The binder covers a largely acidic surface on a Nudix hydrolase domain-containing protein from the Parcubacteria group. This surface comprises a glutamate-rich helix, several acidic loops and parts of the neighboring strands.

The target's sequence is MTEHKKSSAVVIFNDRGELALQLRAVHDDSFPSHWDFAAGGGIDEGEEEKQSAEREVHEELGVEVDAQFITRKHYTYQAWKPGVTRETDLWIYKVQHNGPFAPDLGEVEKIQFFGPEEIKKMMESGTKFHPEFVLTWNDGIVAKALE

The binder is a nanobody, and its starting sequence is QVQLQESGGGLVQAGGSLTLSCAVSGLTSNRYLLGWFRQAPGKEREFVAAIRLISRNTYYTDSVKGRFTISRDNAKNTVFLQMNSLKPEDTAVYYCAAIYRRRDGLTLDEDGVDYWGQGTQVTVSS

Predicted complex (target, then binder):
């Protein structure tokens, strides 16, 4: 079974070049306790992609931002639900923000800044990341956004 | 705790207008939608309209589009349903509702509602 969705994802950097990552809530229906983009989610009907990205940052992290478009990617991965393949059109944005954030603890267990080398080590050590983040990272999109 | 208190129900002639209000307290997340459901005698509660707290995006069931308008005040303590061009078919108990929007989807049926008000009767006479 294949599920199709349109989503926005937001990469947030501070002024030291570190990424904010969220840890997904332990009770999340999808990829619980996985690290993920700073913010993101489904794009509502009638909502522009940039509006979706900025809304997700506001709803999940409690801050208002002006997001800069990076790229759009089509990704396929195994959903958290067994036997489901997910195909996602992902609009990826970047934001520069030093925090602090006010995370919505219903969906976000915590948000924390990490340096890129630390993230690389976390992935190599088996730390769990949402597949969309892994795919985006492996495509070099985060490294390009830092340039 | 979340509390929802409806007001504004009553008797109105077909073609008339009525405004429902819902006083809201105790919400703990920016991800709630606030909205209205209605239940006619012998029927299940059905979705009418909803509004997001942050973006103010609105959602309507097809039978009320163009006639009903959902809104909220600047202080986000009250949600309103302006009902115009009322029909006898709009007669129902109207319930204020709070719906938590999950990251992967939004369910606008009664099973998706997290909190209900007590209901207010709207009667549209022919």
């Amino acid at each position: 079974m294949t599920e199709h969705k349109k989503s926005s994802a937001v990469v947030i950097f501070n002024d030291r070049g570190e990424l904010a990552l969220q840890l997904r809530a332990v009770h999340d229906d999808s990829f619980p306790s996985h690290w993920d983009f700073a913010a993101g989610g489904g794009i509502d009907e009638g909502e522009e992609e940039k509006q979706s990205a900025e809304r997700e940052v506001h709803e999940e992290l409690g801050v208002e931002v002006d997001a800069q478009f990076i790229t759009r990617k089509h990704y396929t991965y195994q959903a958290w639900k067994p036997g489901v393949t997910r195909e996602t059109d992902l609009w990826i944005y970047k934001v520069q923000h030093n925090g602090p954030f006010a995370p919505d603890l219903g969906e976000v267990e915590k948000i924390q800044f990490f340096g890129p080398e630390e993230i690389k080590k976390m992935m190599e050590s088996g730390t769990k990341f949402h597949p969309e983040f892994v795919l985006t990272w492996n495509d070099g999109i985060v490294a390009k956004a830092l340039e | 705790q979340v509390q929802l208190q409806e007001s504004g129900g009553g008797l109105v002639q077909a073609g008339g207008s009525l405004t429902l209000s819902c006083a809201v307290s105790g919400l703990t997340s920016n991800r709630y939608l606030l909205g209205w459901f209605r239940q006619a005698p012998g029927k299940e509660r059905e979705f009418v309209a909803a509004i997001r707290l942050i973006s103010r995006n609105t959602y309507y069931t097809d039978s009320v589009k163009g006639r009903f308008t959902i809104s909220r005040d600047n202080a986000k303590n009250t949600v309103f349903l302006q009902m115009n061009s009322l029909k006898p078919e709009d007669t129902a108990v109207y319930y204020c509702a709070a719906i938590y929007r999950r990251r992967d989807g939004l369910t606008l049926d009664e099973d998706g509602v997290d909190y209900w008000g007590q209901g207010t009767q709207v009667t549209v006479s022919s």

Every structure and binding outcome here is computed, not measured. Residues are numbered sequentially along each chain, without an antibody numbering scheme. Each mutant is compared with the parent sequence, meaning the best design so far.

## Positions 52 and 102

The first mutant combines Arg52→Ser in CDR2 with Arg102→Ile in CDR3. Arg52 forms salt bridges with the target's Asp44 and Glu59 and rests against its like-charged Arg55, while Arg102 only grazes target Asp29 and Glu107. Is predicted binding preserved, improved or reduced?

It is reduced, and no reliable binding arrangement emerges. Serine is probably too short to replace Arg52's contacts, though either mutation could be responsible.

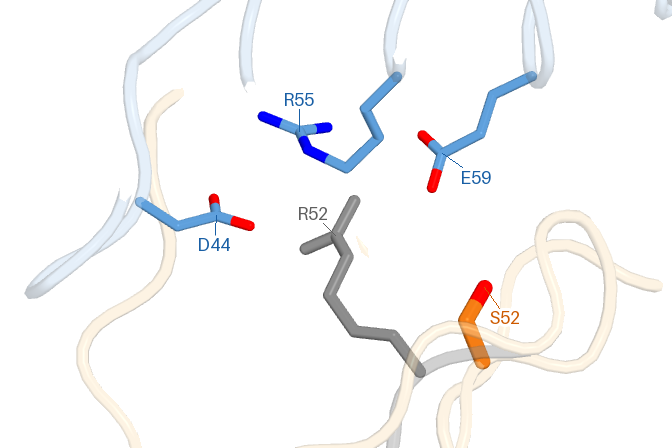
Arg52→Ser beside target Asp44, Arg55 and Glu59, with the old side chain gray, the new one orange and target residues blue. Here and below, any dashes link polar atoms that lie close in one sampled model; the text counts only contacts that most of the models share.

## Position 52

Arg52→Tyr, on its own, replaces that same salt-bridging arginine with an aromatic ring. Does it sacrifice predicted binding strength?

No, modelled strength improves. Tyr52 hydrogen-bonds to the target's Asp44 and lies against Asp44, Arg55 and Glu59. The ring plausibly keeps the site filled while removing repulsion from Arg55. This mutant becomes the parent sequence.

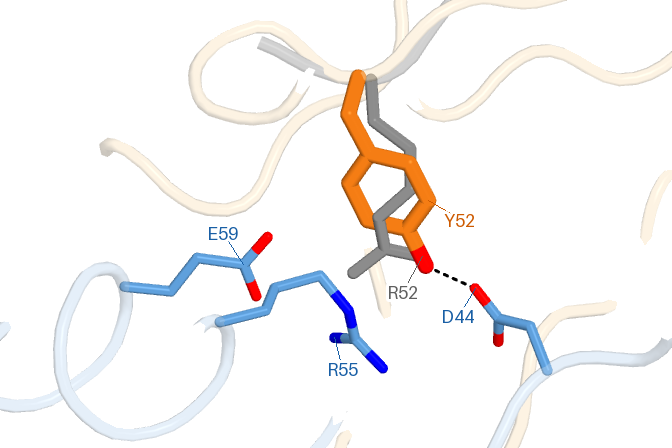
Arg52→Tyr with target Asp44, Arg55 and Glu59.

## Positions 30 and 100

Asn30→Leu in CDR1 comes with Tyr100→Arg in CDR3. Asn30 brushes the target's His58, Glu59 and Asp104, while Tyr100 touches and hydrogen-bonds to its Glu107. Does this mutant represent an improvement in predicted binding?

Yes, it does. Leu30 settles against His58 and Glu59 on the target helix, whereas Arg100 finds no lasting partner. Closer packing may help, as may extra positive charge near an acidic surface, but the two effects cannot be separated. Both mutations are carried forward.

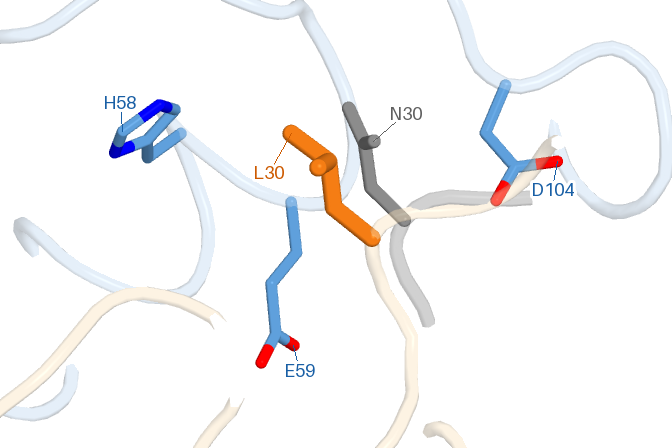
Asn30→Leu with target His58, Glu59 and Asp104.

## Positions 30 and 103

Leu30→Gly removes that helix-facing side chain, and Arg103→Ser shortens a CDR3 residue. Arg103 forms salt bridges with the target's Asp28 and Glu60, hydrogen-bonds to Gln22 and the backbones of Gly42 and Glu107, and lies against Arg24. Is it true that mutant and parent are predicted to bind about equally?

No, the mutant fares far worse and has no dependable modelled complex. Both replacements probably leave gaps, and serine cannot supply arginine's charge.

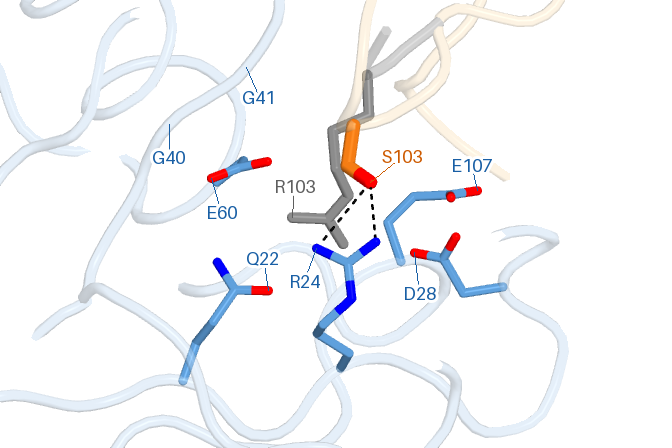
Arg103→Ser with target residues including Gln22, Arg24, Asp28, Glu60 and Glu107.

## Positions 29 and 106

This mutant pairs Ser29→His in CDR1 with Leu106→Asn in CDR3. Ser29 hydrogen-bonds to the target's Asp104, and Leu106 leans on its Asp44. Is the mutant expected to bind worse than the parent sequence?

Yes, much worse, and its placement on the target is uncertain. Histidine may be too bulky for serine's spot, or asparagine too polar to replace leucine's packing.

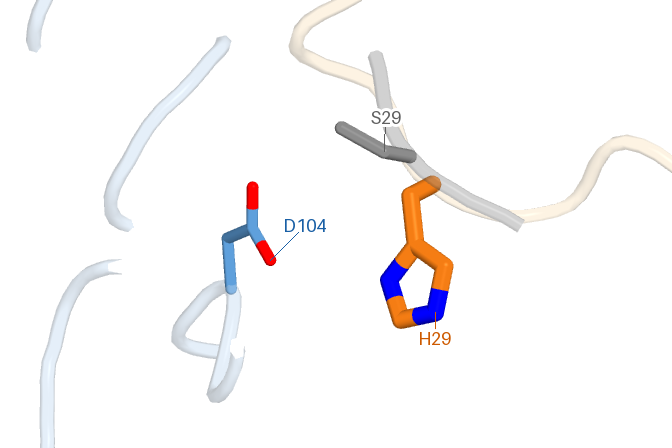
Ser29→His beside target Asp104.

## Positions 55 and 103

Ser55→Asn alters a CDR2 residue that skims the target's Gln51, while Arg103→His alters the partner of target Asp28 and Glu60. Can the pair be regarded as beneficial for predicted binding?

No, it is strongly detrimental, leaving no trustworthy docked structure. Histidine is shorter than arginine and mostly neutral, so it probably cannot bridge those acids. Asn55 may also contribute.

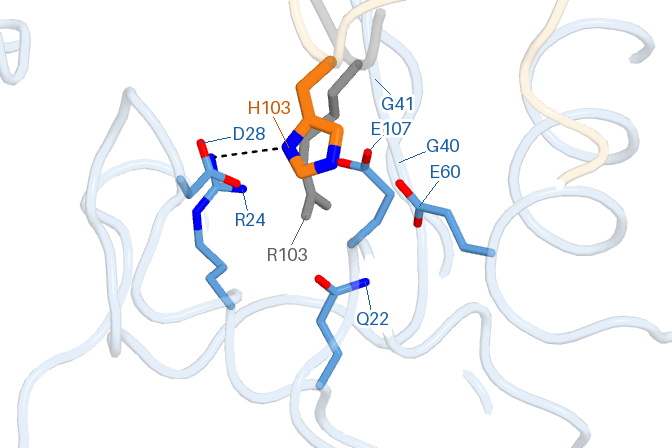
Arg103→His with target residues including Gln22, Arg24, Asp28, Glu60 and Glu107.

## Position 56

Arg56→Asp reverses the charge of a CDR2 residue that has no persistent contact with the target. Is modelled binding preserved, improved or reduced?

It is greatly reduced, and the binder's position becomes unclear. Direct contacts do not explain this, though an acidic target might repel added negative charge from a distance.

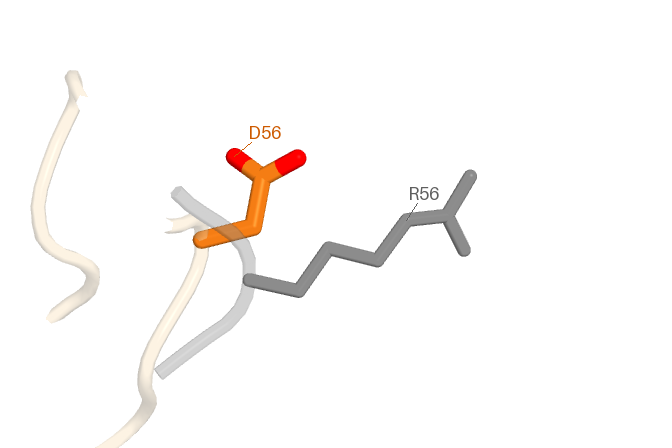
Arg56→Asp, with the mutant laid onto the parent's pose and no target residue close enough to draw.

## Position 105

Gly105→Arg adds a long, positive side chain in CDR3, where glycine just reaches the target's Asp44. Does this sacrifice predicted binding strength?

Yes, it does. Arg105 makes no consistent contact with the target, despite the nearby acid. The loop may need glycine's flexibility, and the added charge gains no salt bridge in return.

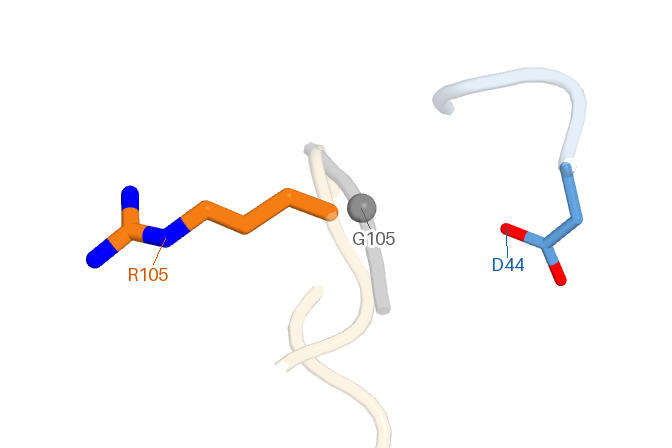
Gly105→Arg near target Asp44.

## Position 103

Arg103→Leu, alone, puts a hydrophobic side chain in place of the one linking the target's Gln22, Asp28 and Glu60. Does this mutant represent an improvement in computed binding?

No, it is a large regression, with no convincing bound arrangement. This loss belongs to position 103 alone. Leucine's side chain offers neither charge nor hydrogen bonds, which this polar site appears to require.

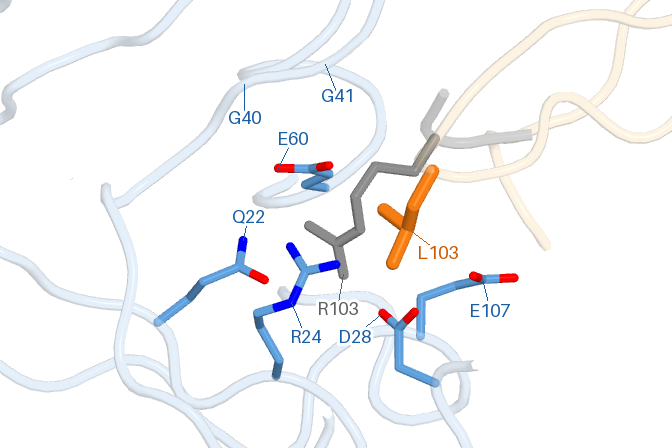
Arg103→Leu with target residues including Gln22, Arg24, Asp28, Glu60 and Glu107.

## Positions 59 and 103

Tyr59→Asp changes a CDR2 residue that hydrogen-bonds to the backbone of the target's Glu45. It comes with Arg103→Pro, at the position whose backbone bonds to target Gly42. Is it true that this mutant and the parent are expected to bind about equally?

No, the mutant does far worse and cannot be placed reliably. Proline lacks both arginine's charge and a backbone hydrogen to donate, while Asp59 would likely bring negative charge toward an acidic loop.

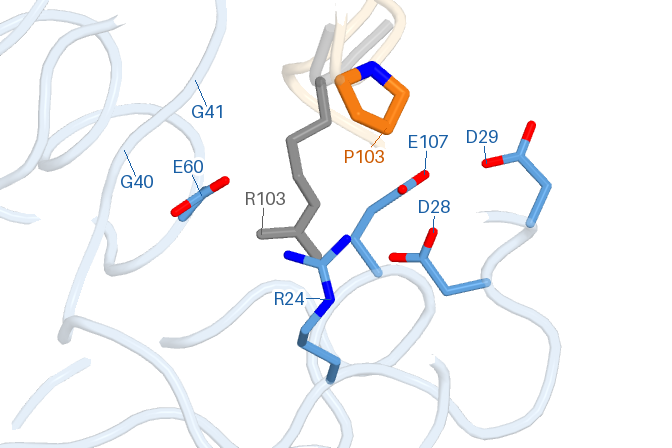
Arg103→Pro with target residues including Arg24, Asp28, Asp29, Glu60 and Glu107.

## Positions 31 and 57

Arg31→His in CDR1 accompanies Asn57→Leu in CDR2. Arg31 forms salt bridges with the target's Glu56, Glu59, Glu60 and Glu107, and Asn57 hydrogen-bonds to its Gln51. Is the mutant predicted to bind worse than the parent sequence?

Yes, by a wide margin. His31 hydrogen-bonds to target Glu59, Asp104 and Glu107, while Leu57 trades its hydrogen bond for packing against Gly46 and Glu47. Neutral contacts seem a poor substitute for the salt bridges, although Leu57 may share the blame.

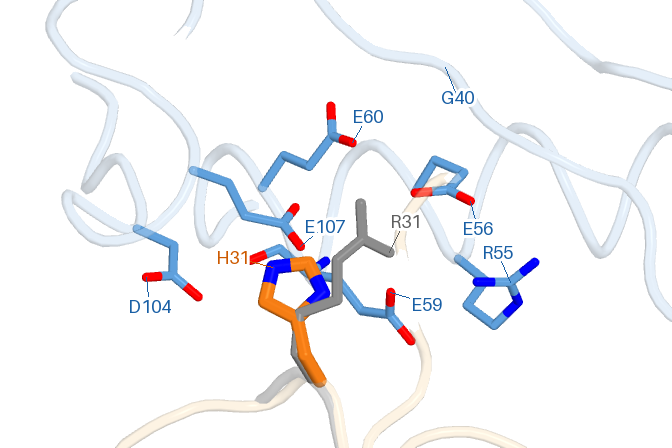
Arg31→His with target residues including Glu56, Glu59, Glu60, Asp104 and Glu107.

## Position 31

Arg31→Tyr, alone, offers an aromatic ring to the target glutamates that pair with the arginine. Can it be regarded as beneficial for modelled binding?

No, it is highly detrimental, and no credible complex results. Together with the histidine mutant, this suggests that the cluster needs a positive charge. Unlike position 52, this site does not seem to accept tyrosine in place of arginine.

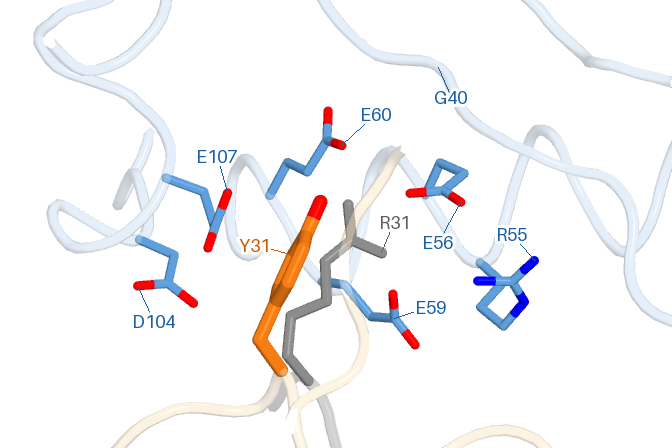
Arg31→Tyr with target residues including Glu56, Glu59, Glu60, Asp104 and Glu107.

## Positions 55 and 112

Ser55→Gly in CDR2 is paired with Gly112→Ala in CDR3. Ser55 lightly touches the target's Gln51, and Gly112 has no regular target contact. Is predicted binding preserved, improved or reduced?

It is greatly improved. Neither position gains a contact, but binder Tyr52 now packs against target Asp44 and Glu47, and Asn57 hydrogen-bonds to the backbone of target Gly46. Binder Arg101 loses its bonds to target Gly42 and Glu56. Glycine may let CDR2 settle differently, or alanine may steady CDR3, but neither is tested alone. Both join the parent sequence.

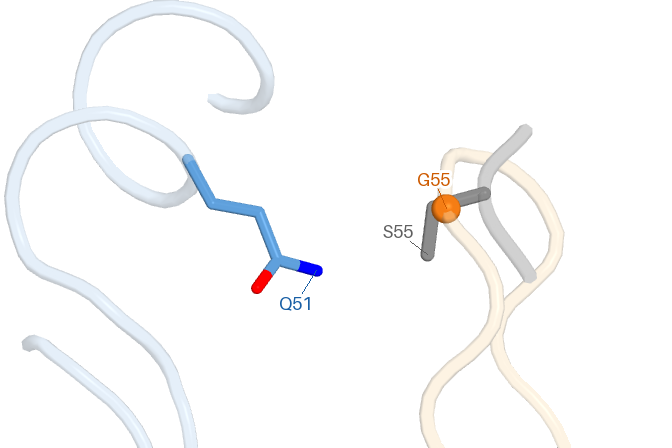
Ser55→Gly near target Gln51.

## Positions 29 and 103

Ser29→Asn replaces the hydrogen-bond partner of the target's Asp104, and Arg103→Gln replaces the residue bridging its Asp28, Glu60 and Glu107. Does the pair sacrifice computed binding strength?

Yes, a great deal. Asn29 merely grazes target Asp104 and Glu107. Gln103 hydrogen-bonds to Glu60 and the backbones of Gly40 and Gly42, but the salt bridges are gone. Polarity without charge appears insufficient, though the lost serine bond may matter too.

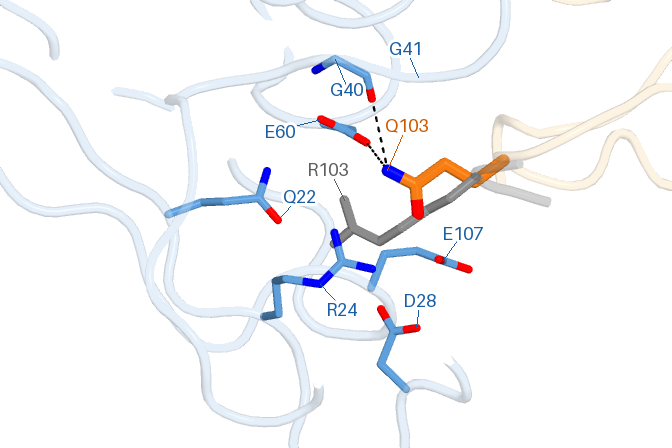
Arg103→Gln with target residues including Gln22, Asp28, Gly40, Glu60 and Glu107.

## Position 54

Ile54→Leu shifts the branch point of a CDR2 side chain nestled against the target's Arg55, His58 and Glu59. Does this mutant represent an improvement in predicted binding?

No, it is a steep regression. Leu54 keeps His58 and Glu59 but no longer packs against Arg55. Binder Tyr52 loses its packing on target Glu47, and Arg101 switches its salt bridge from target Glu59 to Glu56. Isoleucine's exact shape probably helps seat the loop on the helix.

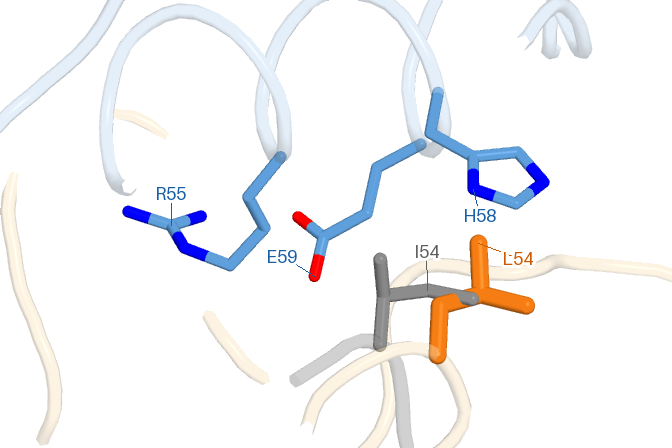
Ile54→Leu with target Arg55, His58 and Glu59.

## What this target wants

The best design carries Asn30→Leu, Arg52→Tyr, Ser55→Gly, Tyr100→Arg and Gly112→Ala. It is predicted to bind far better than the starting nanobody, with a confidently modelled interface.

Its sequence is QVQLQESGGGLVQAGGSLTLSCAVSGLTSLRYLLGWFRQAPGKEREFVAAIYLIGRNTYYTDSVKGRFTISRDNAKNTVFLQMNSLKPEDTAVYYCAAIRRRRDGLTLDEDAVDYWGQGTQVTVSS

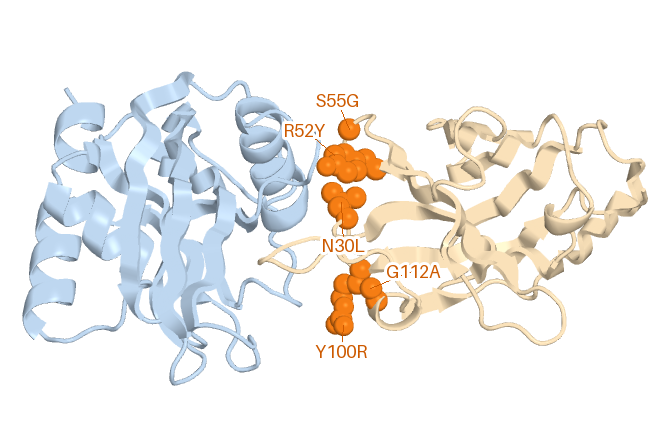
The final complex, with the target pale blue, the binder pale orange and side chains that differ from the start as orange spheres.

The predictions favor arginine at binder positions 31 and 103, where long, positive side chains reach several target acids at once. Arg101 adds salt bridges to target Asp44 and Glu59, though it is never varied. Along the target helix, they favor closely fitting, uncharged side chains: Tyr52 beside Arg55, Ile54 against Arg55, His58 and Glu59, and possibly Leu30.

Binder Ser29, Asn57 and Tyr59 supply hydrogen bonds and Leu106 adds packing, but their individual worth is unresolved. Gly55 and Ala112 are favored as a pair.

The predictions argue against neutral replacements at 31 or 103, aspartate at 56, leucine at 54 and arginine at 105. Even on this acidic surface, positive charge seems most useful where it can reach a partner, and the shape of a side chain can matter as much as its chemistry.